Design of a minibinder against a putative protein synthesis inhibitor from Lawsonia intracellularis

Target sequence: MINAISAITPVRPIDPYPQNILTNECIYLCELPRDPSTNTIPETIEEQTQQVMKNIEASLAASGLGFHHVTKVSITLVNPSNYKLVKRIYDHFFLGYNPECRFHAASMLREHSQIEVEVVAVKTNDPM
Starting binder sequence: MEEEKIYKFWNKGPRIVDIDDPEDIEKVREALRSGKFTPEQRRQARAILKAFDYILEEEEKEKN

This is the structural model for those sequences.
């Protein structure tokens, strides 16, 4: 079995490395689509995508940042057939910005999530 | 930003396929041709390949 075939099998959760680290220049965030008010993950990919983007927004705001500070985005999907739907919702949140965005596929994500989003944001990327 | 952190941000290990990476996509195509996938693995592999096609299509629209 070659390495690409291994990528389709169940994997352990991605270690957040370094997760939510405030440094002199940047912050790394990794979010699942968990609703913080209920501590549950919504059922549909549409709801999960909306929720995970809201979670990213909240975490950025907690560090005094917004989406315009984001330079890199990694979106990991369990079902790559959801690419177009997820991209459409994602684009709505990043309207007017164009961070480098890549999609990944994993056979399994933590807590039975269908989507996981990681971002890198740069604290000095705000010329205002 | 540290290059090692950027590298690990994009390179998530052998169990995660980077759909934007043509080298990963070729490995998926080779594996699919081998005929050794389960039906579920074949569905996943074909979904990966289709998503790559959409990514390429999006890139062509942006080239003008």
């Amino acid at each position: 079995m070659i390495n690409a075939i291994s990528a389709i099998t169940p994997v352990r959760p991605i270690d957040p490395y370094p997760q939510n680290i405030l440094t002199n220049e940047c912050i790394y965030l990794c979010e699942l689509p968990r609703d913080p008010s209920t501590n549950t993950i919504p059922e549909t990919i549409e709801e999960q995508t909306q929720q995970v983007m809201k979670n990213i927004e909240a975490s950025l705001a907690a560090s005094g940042l917004g989406f315009h500070h984001v330079t890199k985005v990694s979106i990991t999907l369990v079902n790559p057939s959801n690419y177009k739907l997820v991209k459409r919702i994602y684009d709505h949140f990043f309207l007017g910005y164009n961070p480098e965005c890549r999609f990944h596929a994993a056979s399994m994500l933590r807590e039975h999530s269908q989507i996981e989003v990681e971002v890198v944001a740069v604290k000095t990327n705000d010329p205002m | 930003m540290e290059e090692e952190k950027i590298y690990k941000f994009w390179n998530k290990g052998p169990r995660i396929v980077d759909i934007d990476d043509p080298e990963d996509i070729e490995k998926v195509r080779e594996a699919l041709r081998s005929g050794k996938f389960t039906p579920e693995q074949r569905r996943q592999a074909r979904a990966i390949l289709k998503a790559f096609d959409y990514i390429l299509e999006e890139e062509e629209k942006e080239k003008n």

The structures described here are predictions, and each verdict on binding was computed from those predicted interfaces, not measured.

1. The first mutant carried M1L, A31F, Q41E and Q44N. Due to these substitutions, the interaction was predicted to be badly undermined, and the starting design remained the running best. There, the binder's A31, on helix 1, packed on target I5, while Q44, on helix 2, packed on target I8 and P80 and hydrogen-bonded to the backbone of V78. M1 and Q41 made only marginal contact. The mutant had no reliably placed interface. The shorter N44 may have failed to reach as Q44 did, but the four changes cannot be separated.

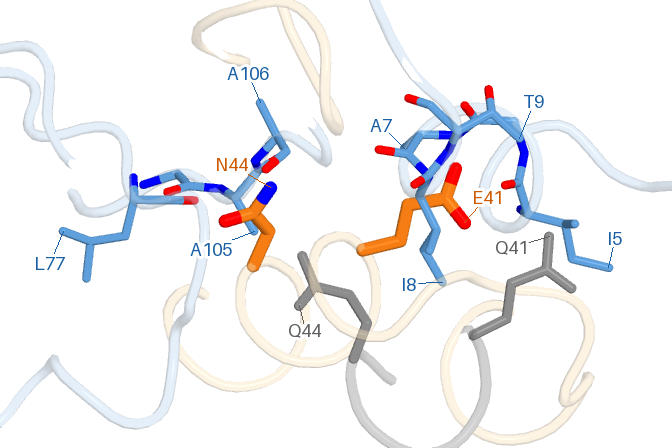
Close-up of Q44N and Q41E in the binder, with the old side chains in gray, the new ones in orange and target residues, including I5, I8 and L77, in blue. Each close-up shows one of several predicted models, with close polar atoms joined by dashes; the text goes by what most predictions agree on, which may be fewer bonds.

2. The next mutant combined R15K and F37Y. If both went ahead, the running best was expected to stay the better binder of the target, so neither was kept. The binder's F37, in a loop, had packed on target I5 and I8; R15, in another loop, only grazed the surface around S6 and A105. No dependable interface was predicted for the mutant. Tyrosine's hydroxyl may suit the apolar isoleucines less well than plain phenylalanine, though R15K could also have contributed.

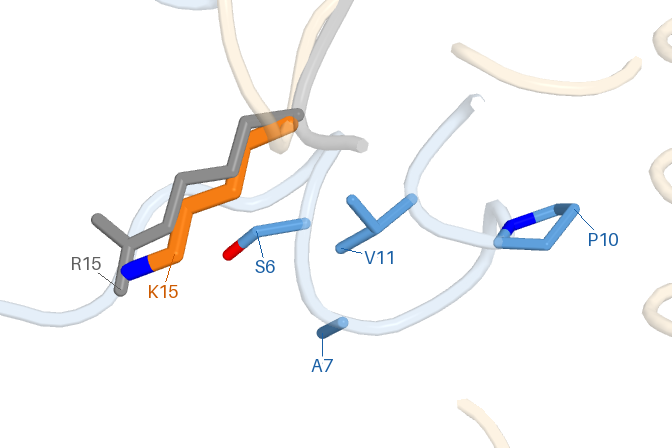
Close-up of R15K in the binder, with target residues S6, A7, P10 and V11.

3. This mutant carried E4Q, F9Y, R15K and I55V. Against the running best, the set was predicted to leave a poorer binder, and it was dropped. The binder's loop residue F9 had lain against a broad patch of the target, from Y28 and K72 to S74 and from E118 to V120. On helix 2, I55 had packed on target Y83, whereas E4 had no lasting contact. With the mutant's interface left uncertain, the contacts do not show which change mattered.

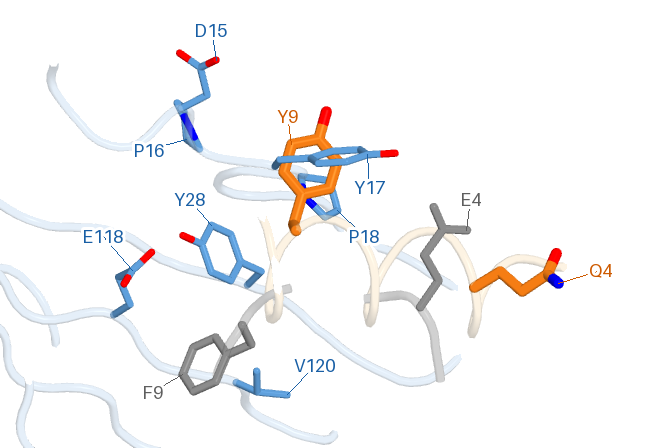
Close-up of F9Y and E4Q in the binder, with target residues including Y17, Y28, E118 and V120.

4. Here the substitutions were I6S, in a loop, and Y54D, on helix 2. By the model's reckoning, the mutant was a stronger binder than the running best, and both changes were carried forward. S6 merely brushed target K72, as I6 had. Y54 had packed on target Y83 and K84; D54 kept those contacts and added a salt bridge with K84. Nearby, the binder's E58 gained a salt bridge with target K87, although it also sat near the like-charged D91. Acidic side chains probably suit this lysine-bearing helix of the target.

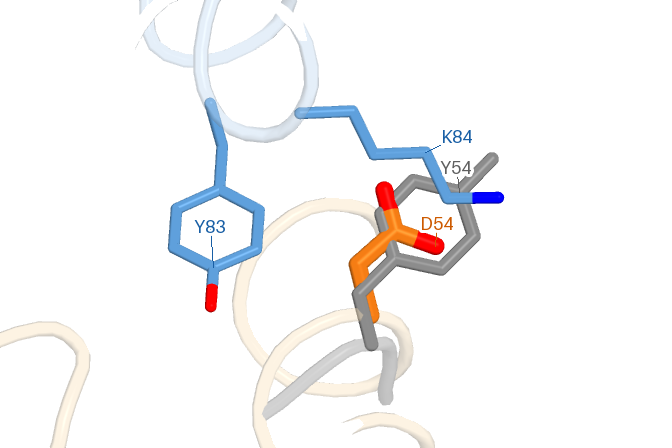
Close-up of Y54D in the binder, with target residues Y83 and K84.

5. The next mutant held K12M, I16E, F37L and Q41A. Its effect on target engagement was predicted to be a reduction relative to the running best, and none of the four was kept. The binder's K12 had packed on target H104 and formed a salt bridge with E118; M12 held neither contact. E16 packed on target A106 instead of H104, and L37 lost F37's contact with I5. The pose shifted, and F9 lost part of its patch. Losing the positive charge opposite E118 may have contributed.

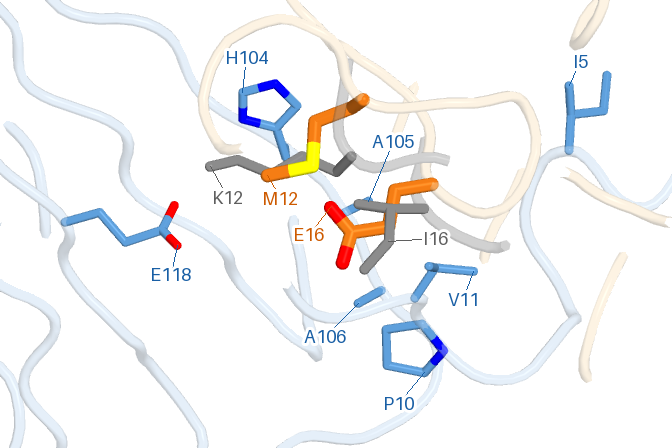
Close-up of I16E and K12M in the binder, with target residues including V11, H104, A106 and E118.

6. This mutant carried K27E on helix 1, with A45V and A47G on helix 2. Due to the set, the interaction was predicted to be severely undermined, and the running best was unchanged. Neither K27 nor A45 had held a steady target contact, but A47 had packed on target P80. The mutant's interface could not be placed with confidence. Glycine has no side chain to offer the proline, which may be part of the cause.

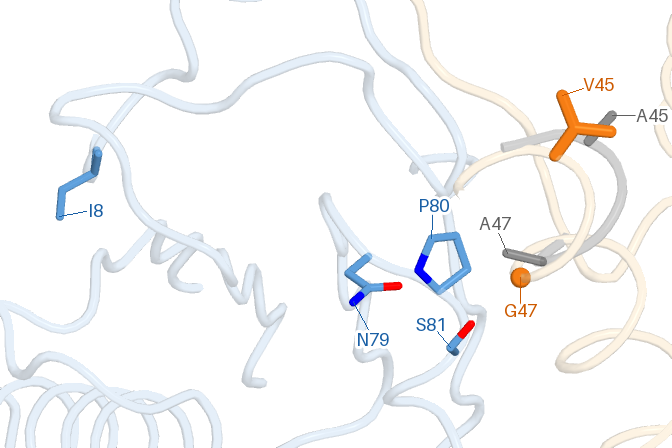
Close-up of A47G and A45V in the binder, with target residues I8, N79, P80 and S81.

7. Next came R15E and I16P, in a loop, with A45G on helix 2. If this mutant went ahead, the running best was expected to remain the better binder, and the set was not carried forward. P16 packed on target T76, H104 and A106, where I16 had touched only H104. E15 lost R15's faint contacts, and position 45 faced no target residue before or after. The pose shifted, and F9 came away from target Y28, K72 and V73. The local gain at position 16 does not explain the result.

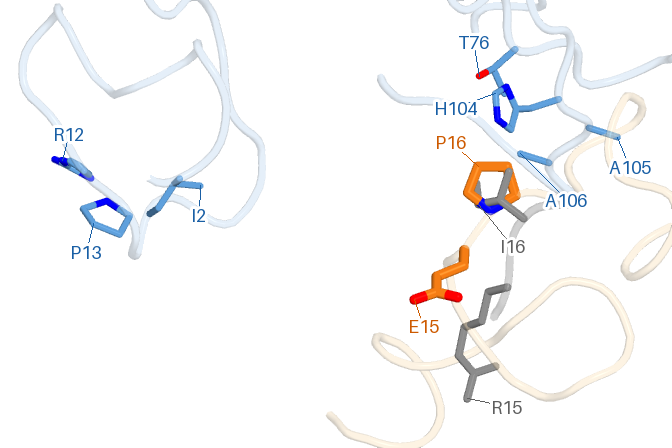
Close-up of I16P and R15E in the binder, with target residues including R12, T76, H104 and A106.

8. This mutant carried F9E and P14G, in loops, with D54V and I55L on helix 2. Against the running best, it was predicted to be a far poorer binder, and it was set aside. F9 had covered its broad patch from target Y28 to V120, D54 had paired with K84, and I55 had packed on Y83; P14 made only slight contact. No trustworthy interface emerged. E9 would have brought a negative charge towards a patch containing target E118, a plausible but unisolated cause.

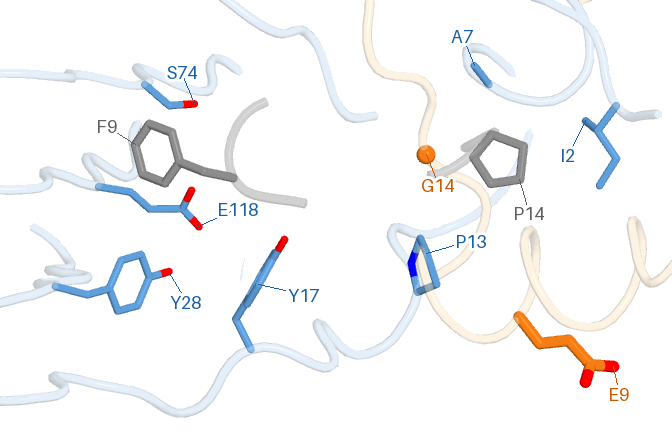
Close-up of F9E and P14G in the binder, with target residues including Y17, Y28, S74 and E118.

9. The substitutions here were K12R and P14S, both in a loop. By the model's reckoning, the mutant was a much weaker binder than the running best, which stood. Yet R12 formed salt bridges with target E116 and E118, where K12 had paired with E118 alone, though it lost the packing on H104. S14 lost P14's slight contacts. Elsewhere, Q44 lost both its packing on target P80 and its hydrogen bond to the backbone of V78. Charge at position 12 therefore does not account for the result; the loss at Q44 may be part of it.

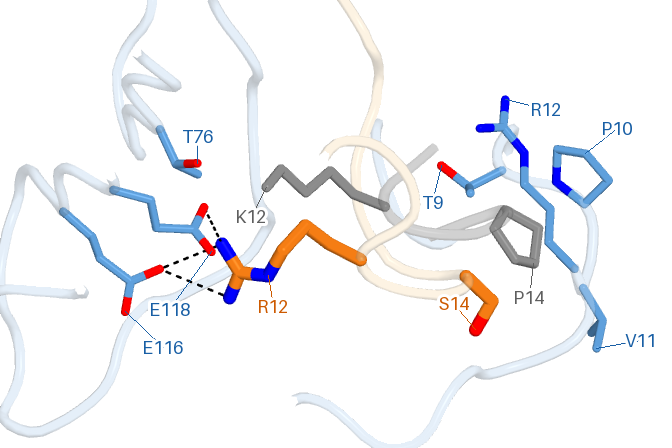
Close-up of K12R and P14S in the binder, with target residues including R12, T76, E116 and E118.

10. This mutant joined E4D and S6N, in loops, to E62S on helix 2. Its effect on target engagement was predicted to be about nil relative to the running best, and the set was not carried forward. N6 packed on target K72 and hydrogen-bonded to it, where S6 had only brushed it. Positions 4 and 62 had no steady target contact before or after. One added polar contact was perhaps too little to shift the balance.

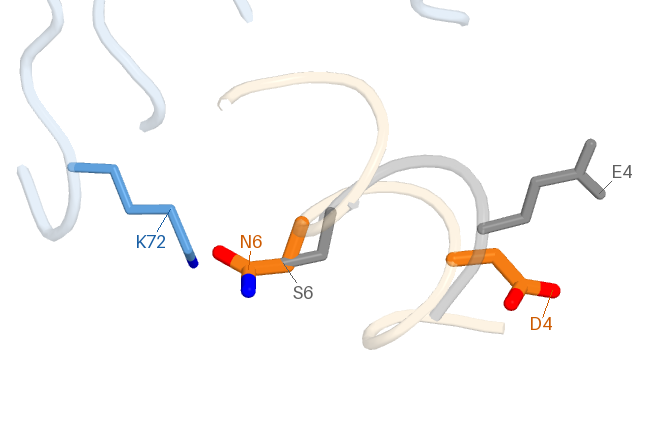
Close-up of S6N and E4D in the binder, with target residue K72.

11. The next mutant carried F9H and I19M, in loops, with I48Y and A51G on helix 2. Due to these substitutions, the interaction was predicted to be heavily undermined, and the running best held its place. All four positions had been in contact: F9 with its broad patch, I19 with target F103, H104 and A105, I48 with P80 and A105, and A51 with P80 and Y83. I19 also paired backbone to backbone with F103. The mutant's interface was not reliably predicted. Disturbing so many apolar contacts at once may explain the drop, but no single change can be blamed.

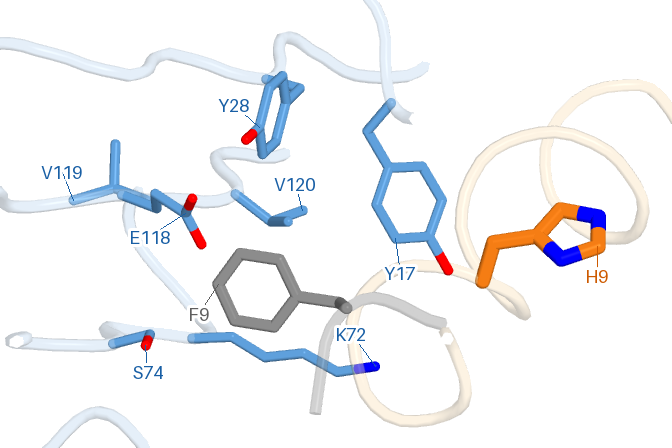
Close-up of F9H in the binder, with target residues including Y28, K72, E118 and V120.

12. Here the set was E4P and K12R, in loops, and V28T on helix 1. If it went ahead, the running best was expected to stay the better binder, so the set was dropped. P4 gained packing on target Y28. R12, however, held no steady contact, so K12's packing on H104 and salt bridge with E118 were gone. T28 lost V28's faint touches on A4 and I8. The missing salt bridge is a possible reason, since arginine kept the charge but not the contact.

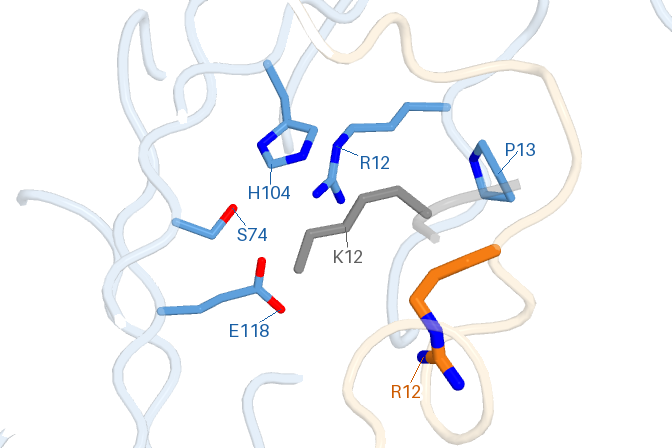
Close-up of K12R in the binder, with target residues including S74, H104 and E118.

13. This mutant paired K8E, in a loop, with E58Y on helix 2. Against the running best, it was predicted to be a far poorer binder, and neither change was kept. Position 8 touched nothing before or after. Y58 still packed on target K87 but lost E58's salt bridge with it, along with the unfavorable proximity to D91. The pose shifted, and F9 left target Y28, K72 and V73. Removing the negative charge facing K87 may have weakened this edge.

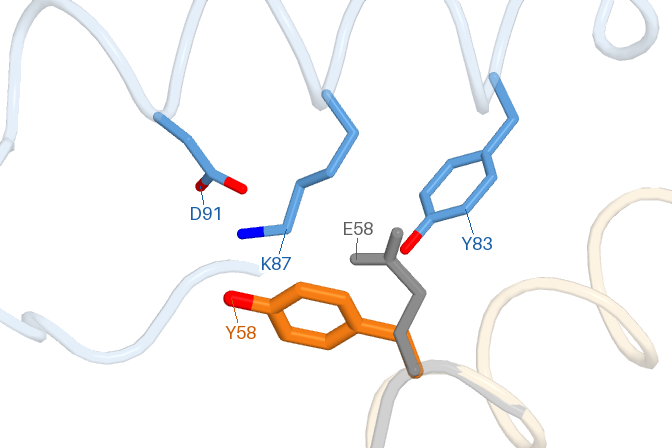
Close-up of E58Y in the binder, with target residues Y83, K87 and D91.

14. The next two substitutions, K8L and F9I, were neighbors in a loop. By the model's reckoning, the mutant was a much weaker binder than the running best, which remained in place. L8, like K8, had no steady contact. I9 lost every one of F9's contacts, and the adjacent W10 lost target K72, V73 and S74. The pose shifted, with A47 gaining only S81. Isoleucine lacks the flat aromatic face of phenylalanine, which may have mattered here.

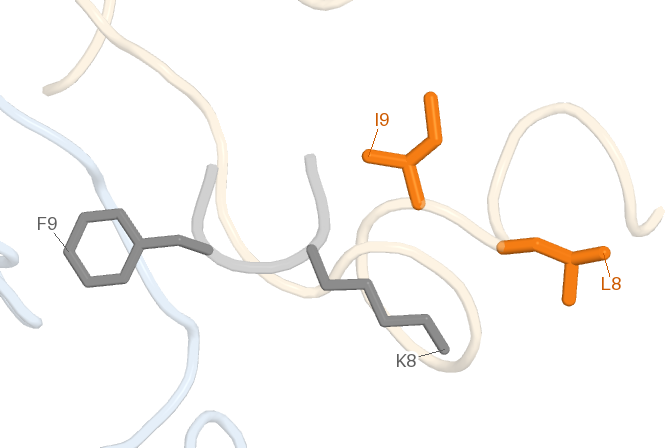
Close-up of F9I and K8L in the binder; no target residue lies close enough to be drawn.

15. This mutant carried R15A, in a loop, with Q44Y and E58D on helix 2. Its effect on target engagement was predicted to be an improvement relative to the running best, and all three changes were carried forward. A15 made only slight contact, as R15 had. Y44 kept Q44's packing on target P80 and its hydrogen bond to the backbone of V78. D58 packed on and hydrogen-bonded to Y83 and formed a salt bridge with K84, replacing the one from D54, while the binder's E62 took up K87. This redistribution of acids around the target's lysines may have helped.

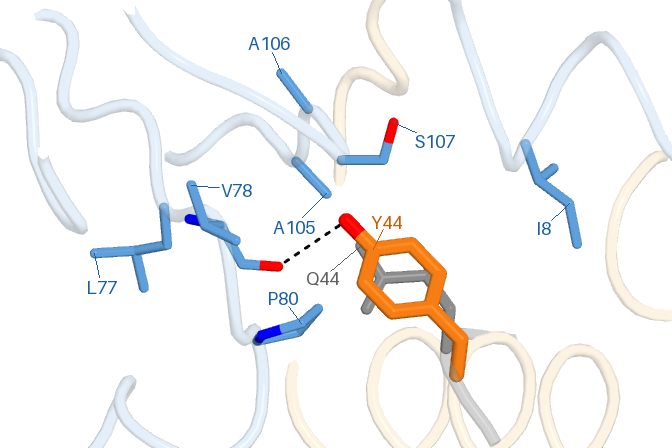
Close-up of Q44Y in the binder, with target residues including I8, V78, P80 and A105.

16. Here the substitutions were G13P, I16R, I19L and D20Q, all in the loop region. Due to them, the interaction was predicted to be reinforced, and all four were carried forward. R16 kept the packing on target H104, hydrogen-bonded to T76 and formed salt bridges with E116 and E118. L19 and Q20 preserved the contacts of I19 and D20, while P13 added little. The pose shifted: Y44 gained packing on I8 and V78, but F9 lost Y28, K72 and V73. The new positive charge facing two glutamates is a likely contributor, though not an isolated one.

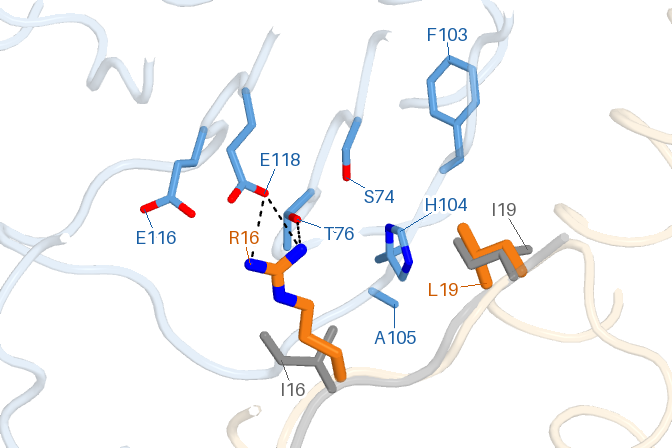
Close-up of I16R and I19L in the binder, with target residues including T76, H104, E116 and E118.

17. This mutant carried E30S on helix 1 and A51G on helix 2. If it went ahead, the running best was expected to remain the better binder, and neither change was kept. Position 30 had no steady target contact before or after. A51 had packed on target P80, which G51 hardly reached. The pose shifted, L19 moved onto P80, and Y44 exchanged its contacts with V78 and P80 for S107. Loss of the alanine methyl group is a plausible reason.

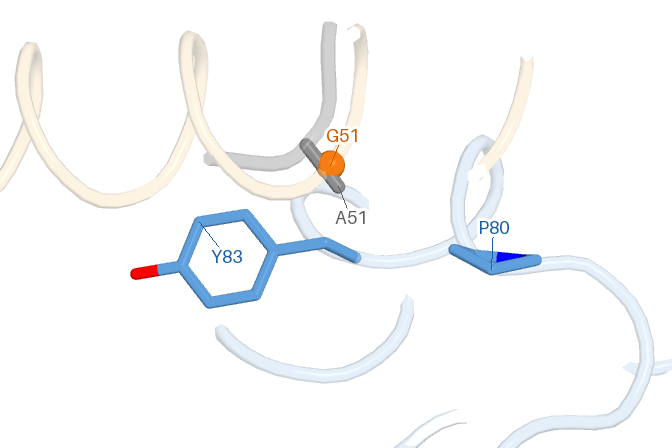
Close-up of A51G in the binder, with target residues P80 and Y83.

The overall best was the sixteenth mutant, predicted to be a far better binder than the starting design.

Final binder sequence: MEEEKSYKFWNKPPARVDLQDPEDIEKVREALRSGKFTPEQRRYARAILKAFDDILEDEEKEKN

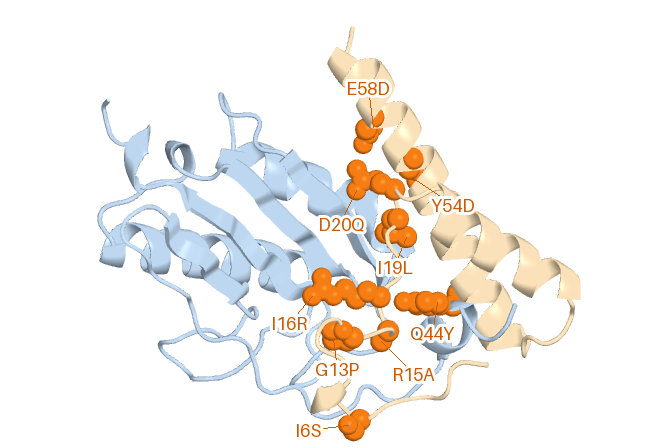
The whole final complex, with the target in pale blue, the binder in pale orange and the side chains that differ from the start as orange spheres.

What this target wants from a binder, so far as the predictions favor anything, is a loop that pairs with its strand and a helix that covers P80 and Y83. In the loop, the backbones of V17 and L19 pair with target A105 and F103, D18 meets R102, and Q20 reaches the backbone of F103. Position 16 favors a positive charge facing E116 and E118; glutamate and proline there appeared only in lower-ranked sets.

On helix 2, small or branched apolar side chains at 47, 48 and 51 suit P80, and glycine at 47 or 51 is best avoided. Position 44 favors a side chain long enough to reach the backbone of V78, as tyrosine does. Acids at 54, 58 and 62 suit the side of the target bearing K84 and K87, though D91 nearby warns against crowding in more negative charge. Isoleucine at 55 packs on Y83 and F103, and phenylalanine at 37 on I8; their replacements fared worse, but always alongside other changes.

Position 9 stays unsettled. Every replacement of F9 came in a lower-ranked set, yet the best design no longer relies on its contacts. Position 12 is similar: methionine and arginine both fared worse in company, but K12 has no steady contact in the final interface.